Side-chain replacements in a nanobody modelled against the histidine utilization repressor

The starting design is a 120-residue nanobody that sits against strands and loops of the GntR-type helix-turn-helix domain of the Pseudomonas aeruginosa histidine utilization repressor, using both its CDR loops and its framework. All structures are computed, and the effects on binding are estimates that no experiment has checked.

Target sequence: APLYARVKQMIVSQIQSGAWPPHHRVPSESELVSQLGFSRMTINRALRELTSDGLLVRMQGVGTFVAEP

Starting nanobody sequence: QVQLVESGGGMVQPGGSLRLSCAASGFTIRNYRMSWVRRAPGKGPEWVSDISSDGGSTYYADSVKGRFTISRDNAKNTLYLQMNSLKPEDTALYYCVKLTWVKGKPSSSWGQGTQVTVSS

Numbering is sequential along each chain and follows no antibody scheme. In CDR3, Leu99, Trp101 and Pro106 together cover a largely hydrophobic patch formed by target His23, Val57, Met59, Val62 and Phe65. Arg33 of CDR1 hydrogen-bonds to the backbone of target His23, and Asp50 of CDR2 forms a salt bridge with target Arg25. In the framework, Val37 and Pro45 meet target Gly61, Trp47 lies against target Arg25 and Val62, and Asp62 sits near the like-charged target Glu31. Each mutant is compared with the baseline, the best design up to that point.

Valine in place of Leu99 is predicted to be neutral. The shorter side chain still reaches target Met59 but loses Val62, while binder Trp47 gains a backbone hydrogen bond with target Gly61. These changes may offset each other, and the starting design remains the baseline.

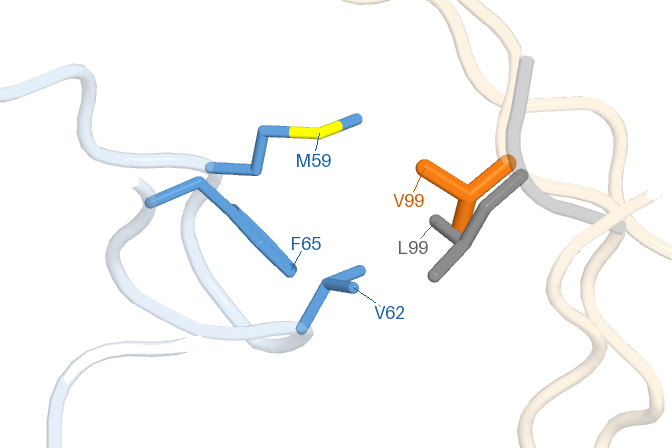
Valine in place of Leu99 near target Met59, Val62 and Phe65, with the old side chain gray, the new one orange and target residues blue. Only one of the repeated predictions is pictured each time, with dashes for its possible hydrogen bonds; the discussion ignores those that don't recur across predictions.

With phenylalanine in place of Trp101, tyrosine in place of Val102 and glycine in place of Pro106, the modelled interface improves. Phe101 keeps the tryptophan's contacts with target His23, Val57 and Phe65 and adds Met59. Gly106 only grazes target Val57 and Met59, where proline rested, and Tyr102 brushes target Glu68. The smaller ring may settle better once the proline is gone, although the individual contributions cannot be separated. This mutant becomes the baseline.

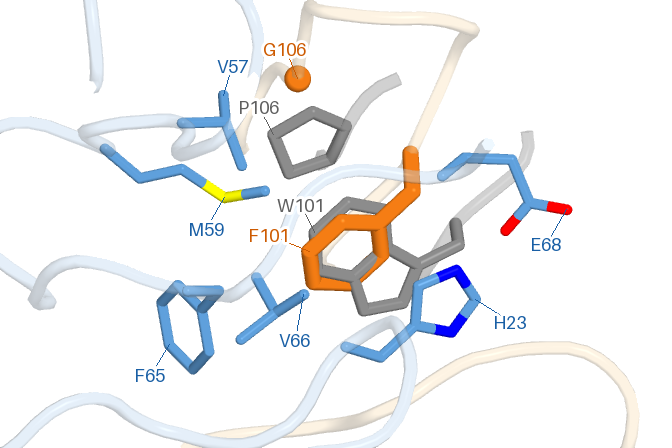
Phenylalanine in place of Trp101 and glycine in place of Pro106, with target His23, Val57, Met59 and Phe65.

Tyrosine in place of Arg33, together with arginine in place of Lys103, is expected to leave affinity unchanged. Tyr33 still leans on target Phe65 but lacks the hydrogen bond to His23, and in CDR3, Arg103 loosens the lysine's contact with target Pro69. That hydrogen bond thus appears dispensable. The mutant is not retained.

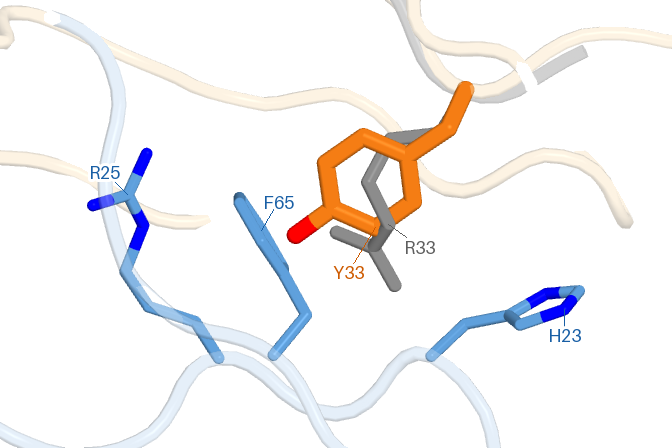
Tyrosine in place of Arg33, beside target His23, Arg25 and Phe65.

On its own, arginine in place of Lys103 is also predicted to be neutral. Lysine lies against target Pro69, whereas arginine only skims Glu68 and Pro69. Either positive side chain seems acceptable at this edge of the site, and the baseline stands.

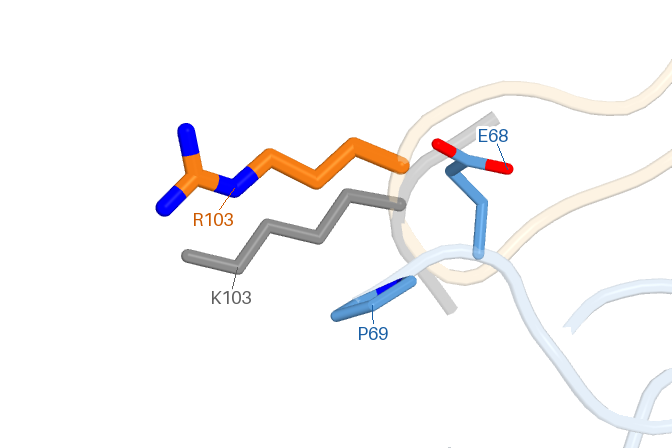
Arginine in place of Lys103, near target Glu68 and Pro69.

The modelled interface holds steady with glycine in place of Lys103 and alanine in place of Ser108. Gly103 gives up target Pro69, and Ala108, also in CDR3, makes only faint contact with target Met59 and Val62. The salt bridge from binder Asp50 to target Arg25 disappears without a net penalty, suggesting that it contributes little or is compensated. Neither replacement is kept.

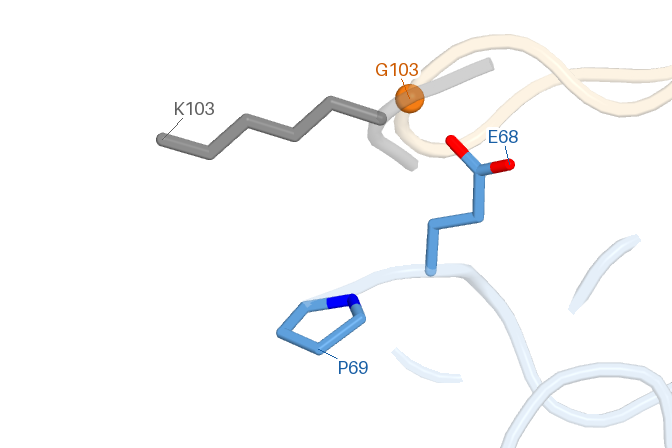
Glycine in place of Lys103, with target Glu68 and Pro69.

Glutamate in place of Asp50 makes no appreciable difference to predicted binding. Although the charge is conserved, the salt bridge gives way to glancing contacts with target His23, Arg25 and Phe65. Ion pairs at protein surfaces often yield little net energy because both partners must shed water, which may apply here. Asp50 stays.

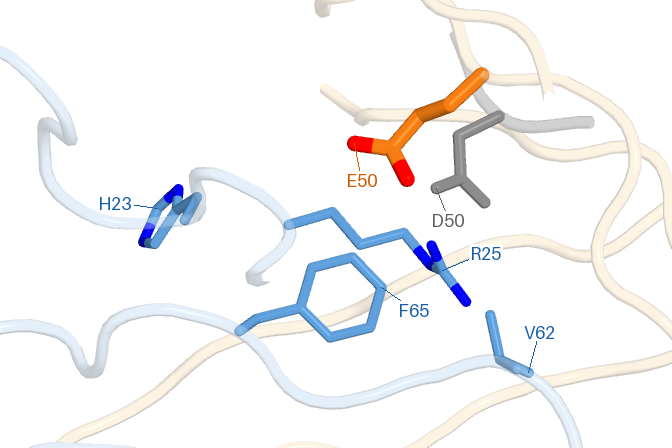
Glutamate in place of Asp50, among target His23, Arg25, Val62 and Phe65.

Methionine in place of Ser108 is predicted to be neutral. Serine scarcely reaches target Val62, while methionine rests against both Met59 and Val62. Elsewhere, binder Pro45 loses its contact with target Gly61. The added hydrophobic contact brings no net benefit, and the replacement is set aside.

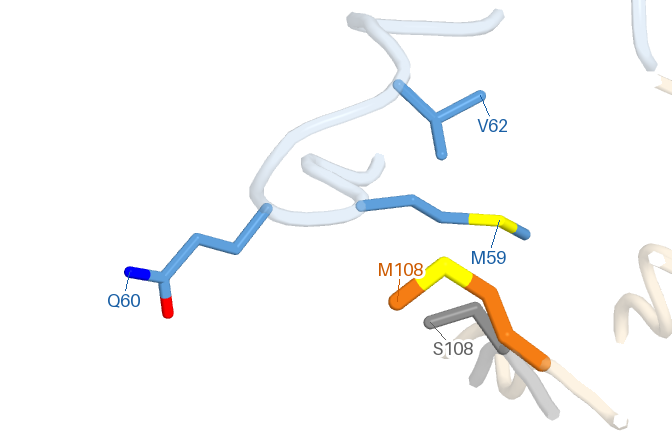
Methionine in place of Ser108, next to target Met59, Gln60 and Val62.

Arginine in place of Lys103, combined with threonine in place of Ser108, is expected to enhance affinity slightly. Arg103 has no persistent target contact, but Thr108 now lies against target Met59, plausibly through its added methyl group. Since the arginine alone is neutral, the small gain probably comes from the threonine or from the pairing. Both are carried forward.

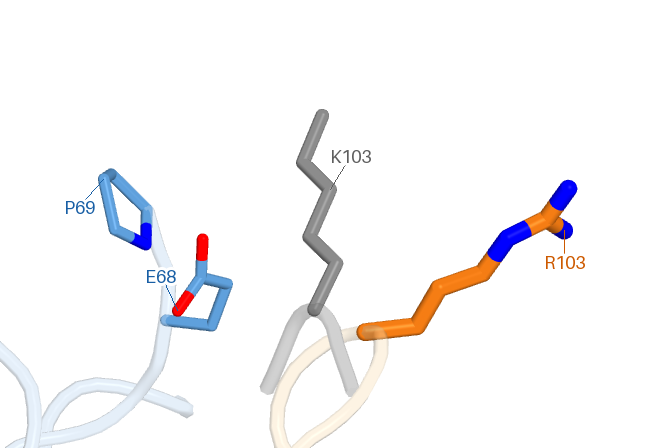
Arginine in place of Lys103, shown with target Glu68 and Pro69.

Aspartate in place of Thr100 is predicted to impair binding. Old and new side chains alike are only marginally in touch with target Met59, so the contacts do not explain the result. A charge between the hydrophobic binder residues Leu99 and Phe101 might disturb CDR3. Threonine is kept.

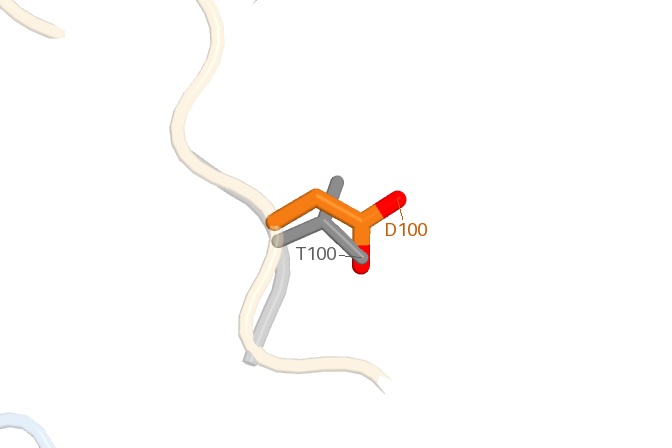
Aspartate in place of Thr100, with no target residue close enough to be drawn.

The modelled interface deteriorates with isoleucine in place of Leu99. Both isomers contact target Met59, Val62 and Phe65, but in the mutant, binder Tyr59 in CDR2 loses its hydrogen bond and packing with target His24, and binder Arg33 approaches the like-charged target Arg25. A shift in how the nanobody sits may be responsible. Branching near the backbone is an insufficient explanation, since valine is tolerated in the starting design. The baseline retains leucine.

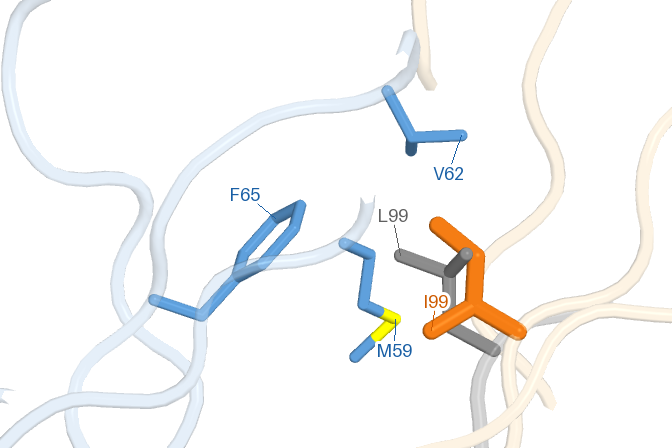
Isoleucine in place of Leu99, against target Met59, Val62 and Phe65.

A mutant with isoleucine in place of Ser35, tyrosine in place of Leu99 and glutamine in place of Ser107 is predicted to be strongly deleterious. Ile35 in CDR1 makes firmer contact with target Val62, while Tyr99 exchanges that residue for target His23. Gln107, like serine, only grazes target Met59. Binder Phe101 loses target Met59, and the salt bridge to target Arg25 and hydrogen bond to target His24 both break. Added bulk may crowd the centre of the interface, but no single replacement can be blamed. All are discarded.

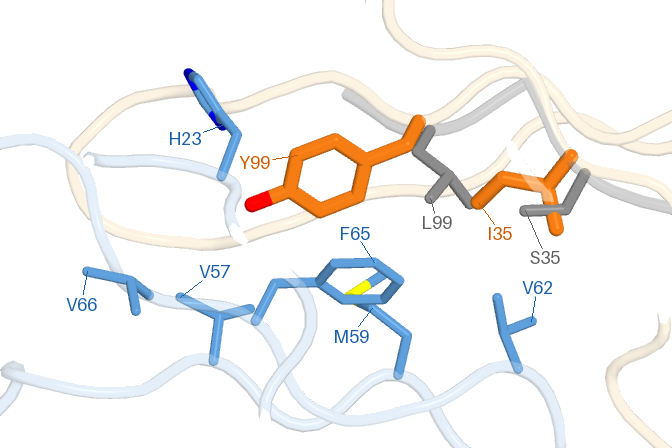
Tyrosine in place of Leu99 and isoleucine in place of Ser35, with target His23, Met59, Val62 and Phe65.

Lysine in place of Arg33 is predicted to improve binding. It keeps the contact with target Phe65 and lies against His23 instead of hydrogen-bonding to its backbone. Framework Val37 and Trp110 gain contacts with target Val62 and Gly61, respectively, although the salt bridge to target Arg25 and hydrogen bond to target His24 are lost. The slimmer side chain may let the framework settle more snugly, outweighing those polar bonds. This mutant is the new baseline.

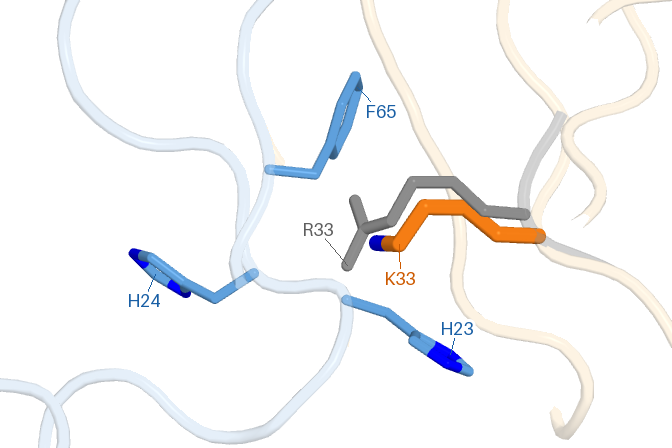
Lysine in place of Arg33, beside target His23, His24 and Phe65.

Leucine in place of Phe101 is expected to reduce affinity greatly. It still meets target His23, Val57 and Phe65, but neither it nor binder Leu99 retains target Met59. A new backbone hydrogen bond with target Glu68 and the restored salt bridge to target Arg25 do not compensate. The patch appears to need a broad aromatic ring, with hydrophobicity alone falling short, and Phe101 remains.

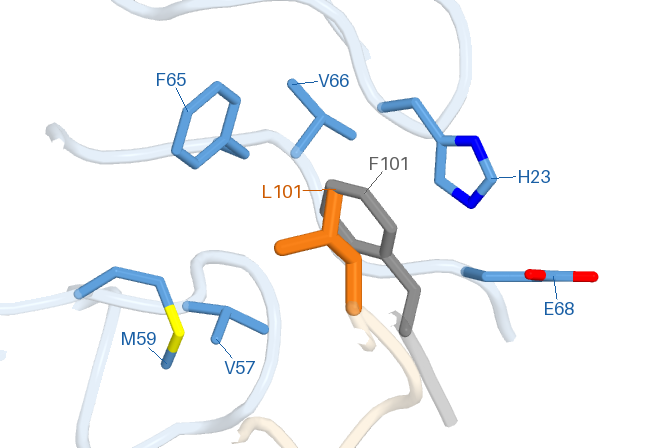
Leucine in place of Phe101, with target His23, Val57, Met59, Phe65 and Glu68.

Histidine in place of Tyr59, methionine in place of Leu99 and valine in place of Thr100 are together predicted to be neutral. Binder His59 keeps the contact with target His24, Met99 covers target Met59, Val62 and Phe65 as leucine does, and Val100 stays peripheral. Each roughly preserves the shape or size of its predecessor, which may explain the tolerance. The baseline is unchanged.

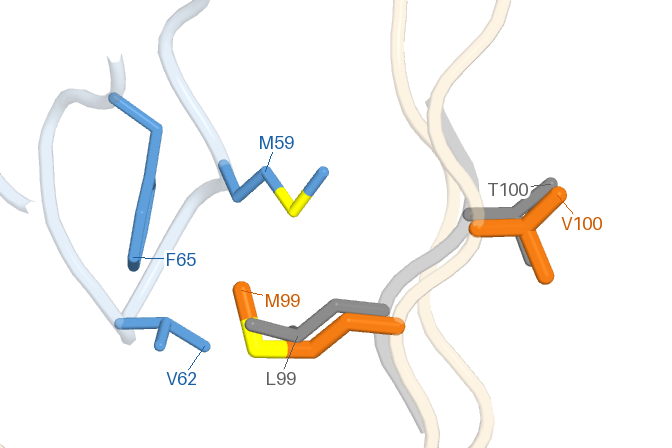
Methionine in place of Leu99 and valine in place of Thr100, near target Met59, Val62 and Phe65.

With aspartate in place of Phe101, the modelled interface deteriorates severely. The nanobody can no longer be placed reliably on the target, so no new contacts can be described. A short, charged side chain is presumably a poor substitute for a ring spanning target His23, Val57, Met59 and Phe65. The mutant is dropped.

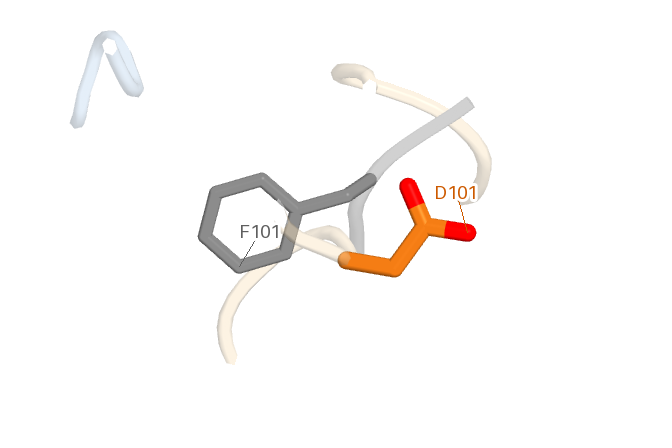
Aspartate in place of Phe101, with the old binder overlaid on the new pose and no target residue near enough to be drawn.

Serine in place of Tyr59, with lysine in place of Tyr102, leaves expected affinity about the same. Binder Ser59 loses target His24, and Lys102 loses the tyrosine's faint contact with target Glu68. Neither tyrosine therefore seems essential, but the replacements are not adopted.

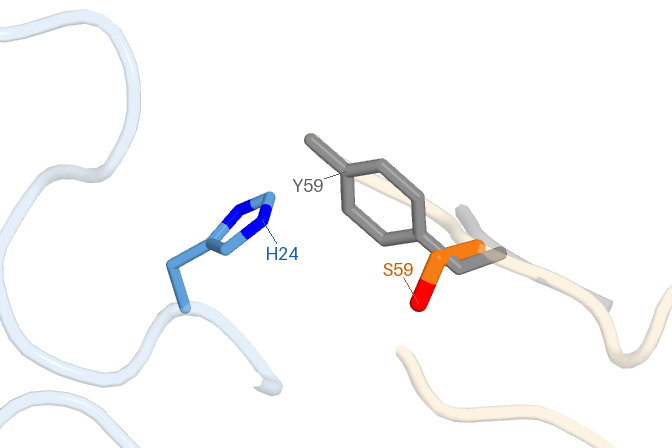
Serine in place of binder Tyr59, with target His24.

The best design overall is the baseline established by lysine in place of Arg33, which also carries Phe101, Tyr102, Arg103, Gly106 and Thr108. Its interface is modelled with confidence, and it is predicted to bind far better than the starting design.

Final nanobody sequence: QVQLVESGGGMVQPGGSLRLSCAASGFTIRNYKMSWVRRAPGKGPEWVSDISSDGGSTYYADSVKGRFTISRDNAKNTLYLQMNSLKPEDTALYYCVKLTFYRGKGSTSWGQGTQVTVSS

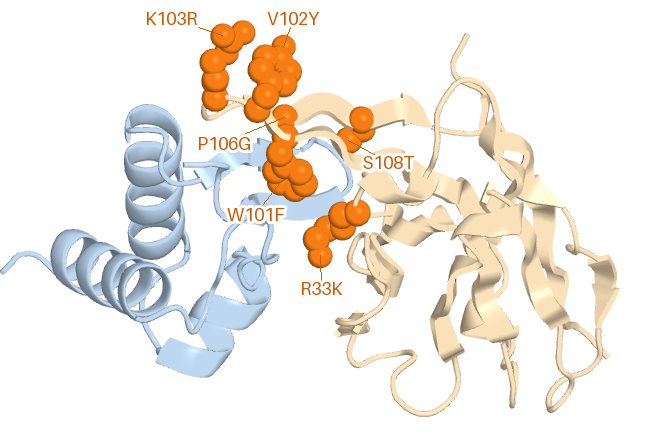
The final complex, with the target pale blue, the binder pale orange and side chains that differ from the start as orange spheres.

For this target, the predictions favor a close hydrophobic fit over its Val57, Met59, Val62 and Phe65. Binder positions 101 and 99 carry that fit. The former calls for an aromatic ring, phenylalanine in the best design, and the latter for a moderately sized nonpolar side chain such as leucine, with valine and methionine tolerated in the settings tried. Lysine is favored at binder position 33, against target His23 and Phe65, and threonine at 108 may add a little beside target Met59. Framework Val37, Pro45, Trp47 and Trp110 complete the interface around target Gly61 and Val62.

Binder positions 59, 102 and 103 appear permissive, and the salt bridge to target Arg25 seems optional. The predictions argue against leucine or aspartate at binder position 101, aspartate at 100, isoleucine at 99, and the combination of larger side chains at 35, 99 and 107.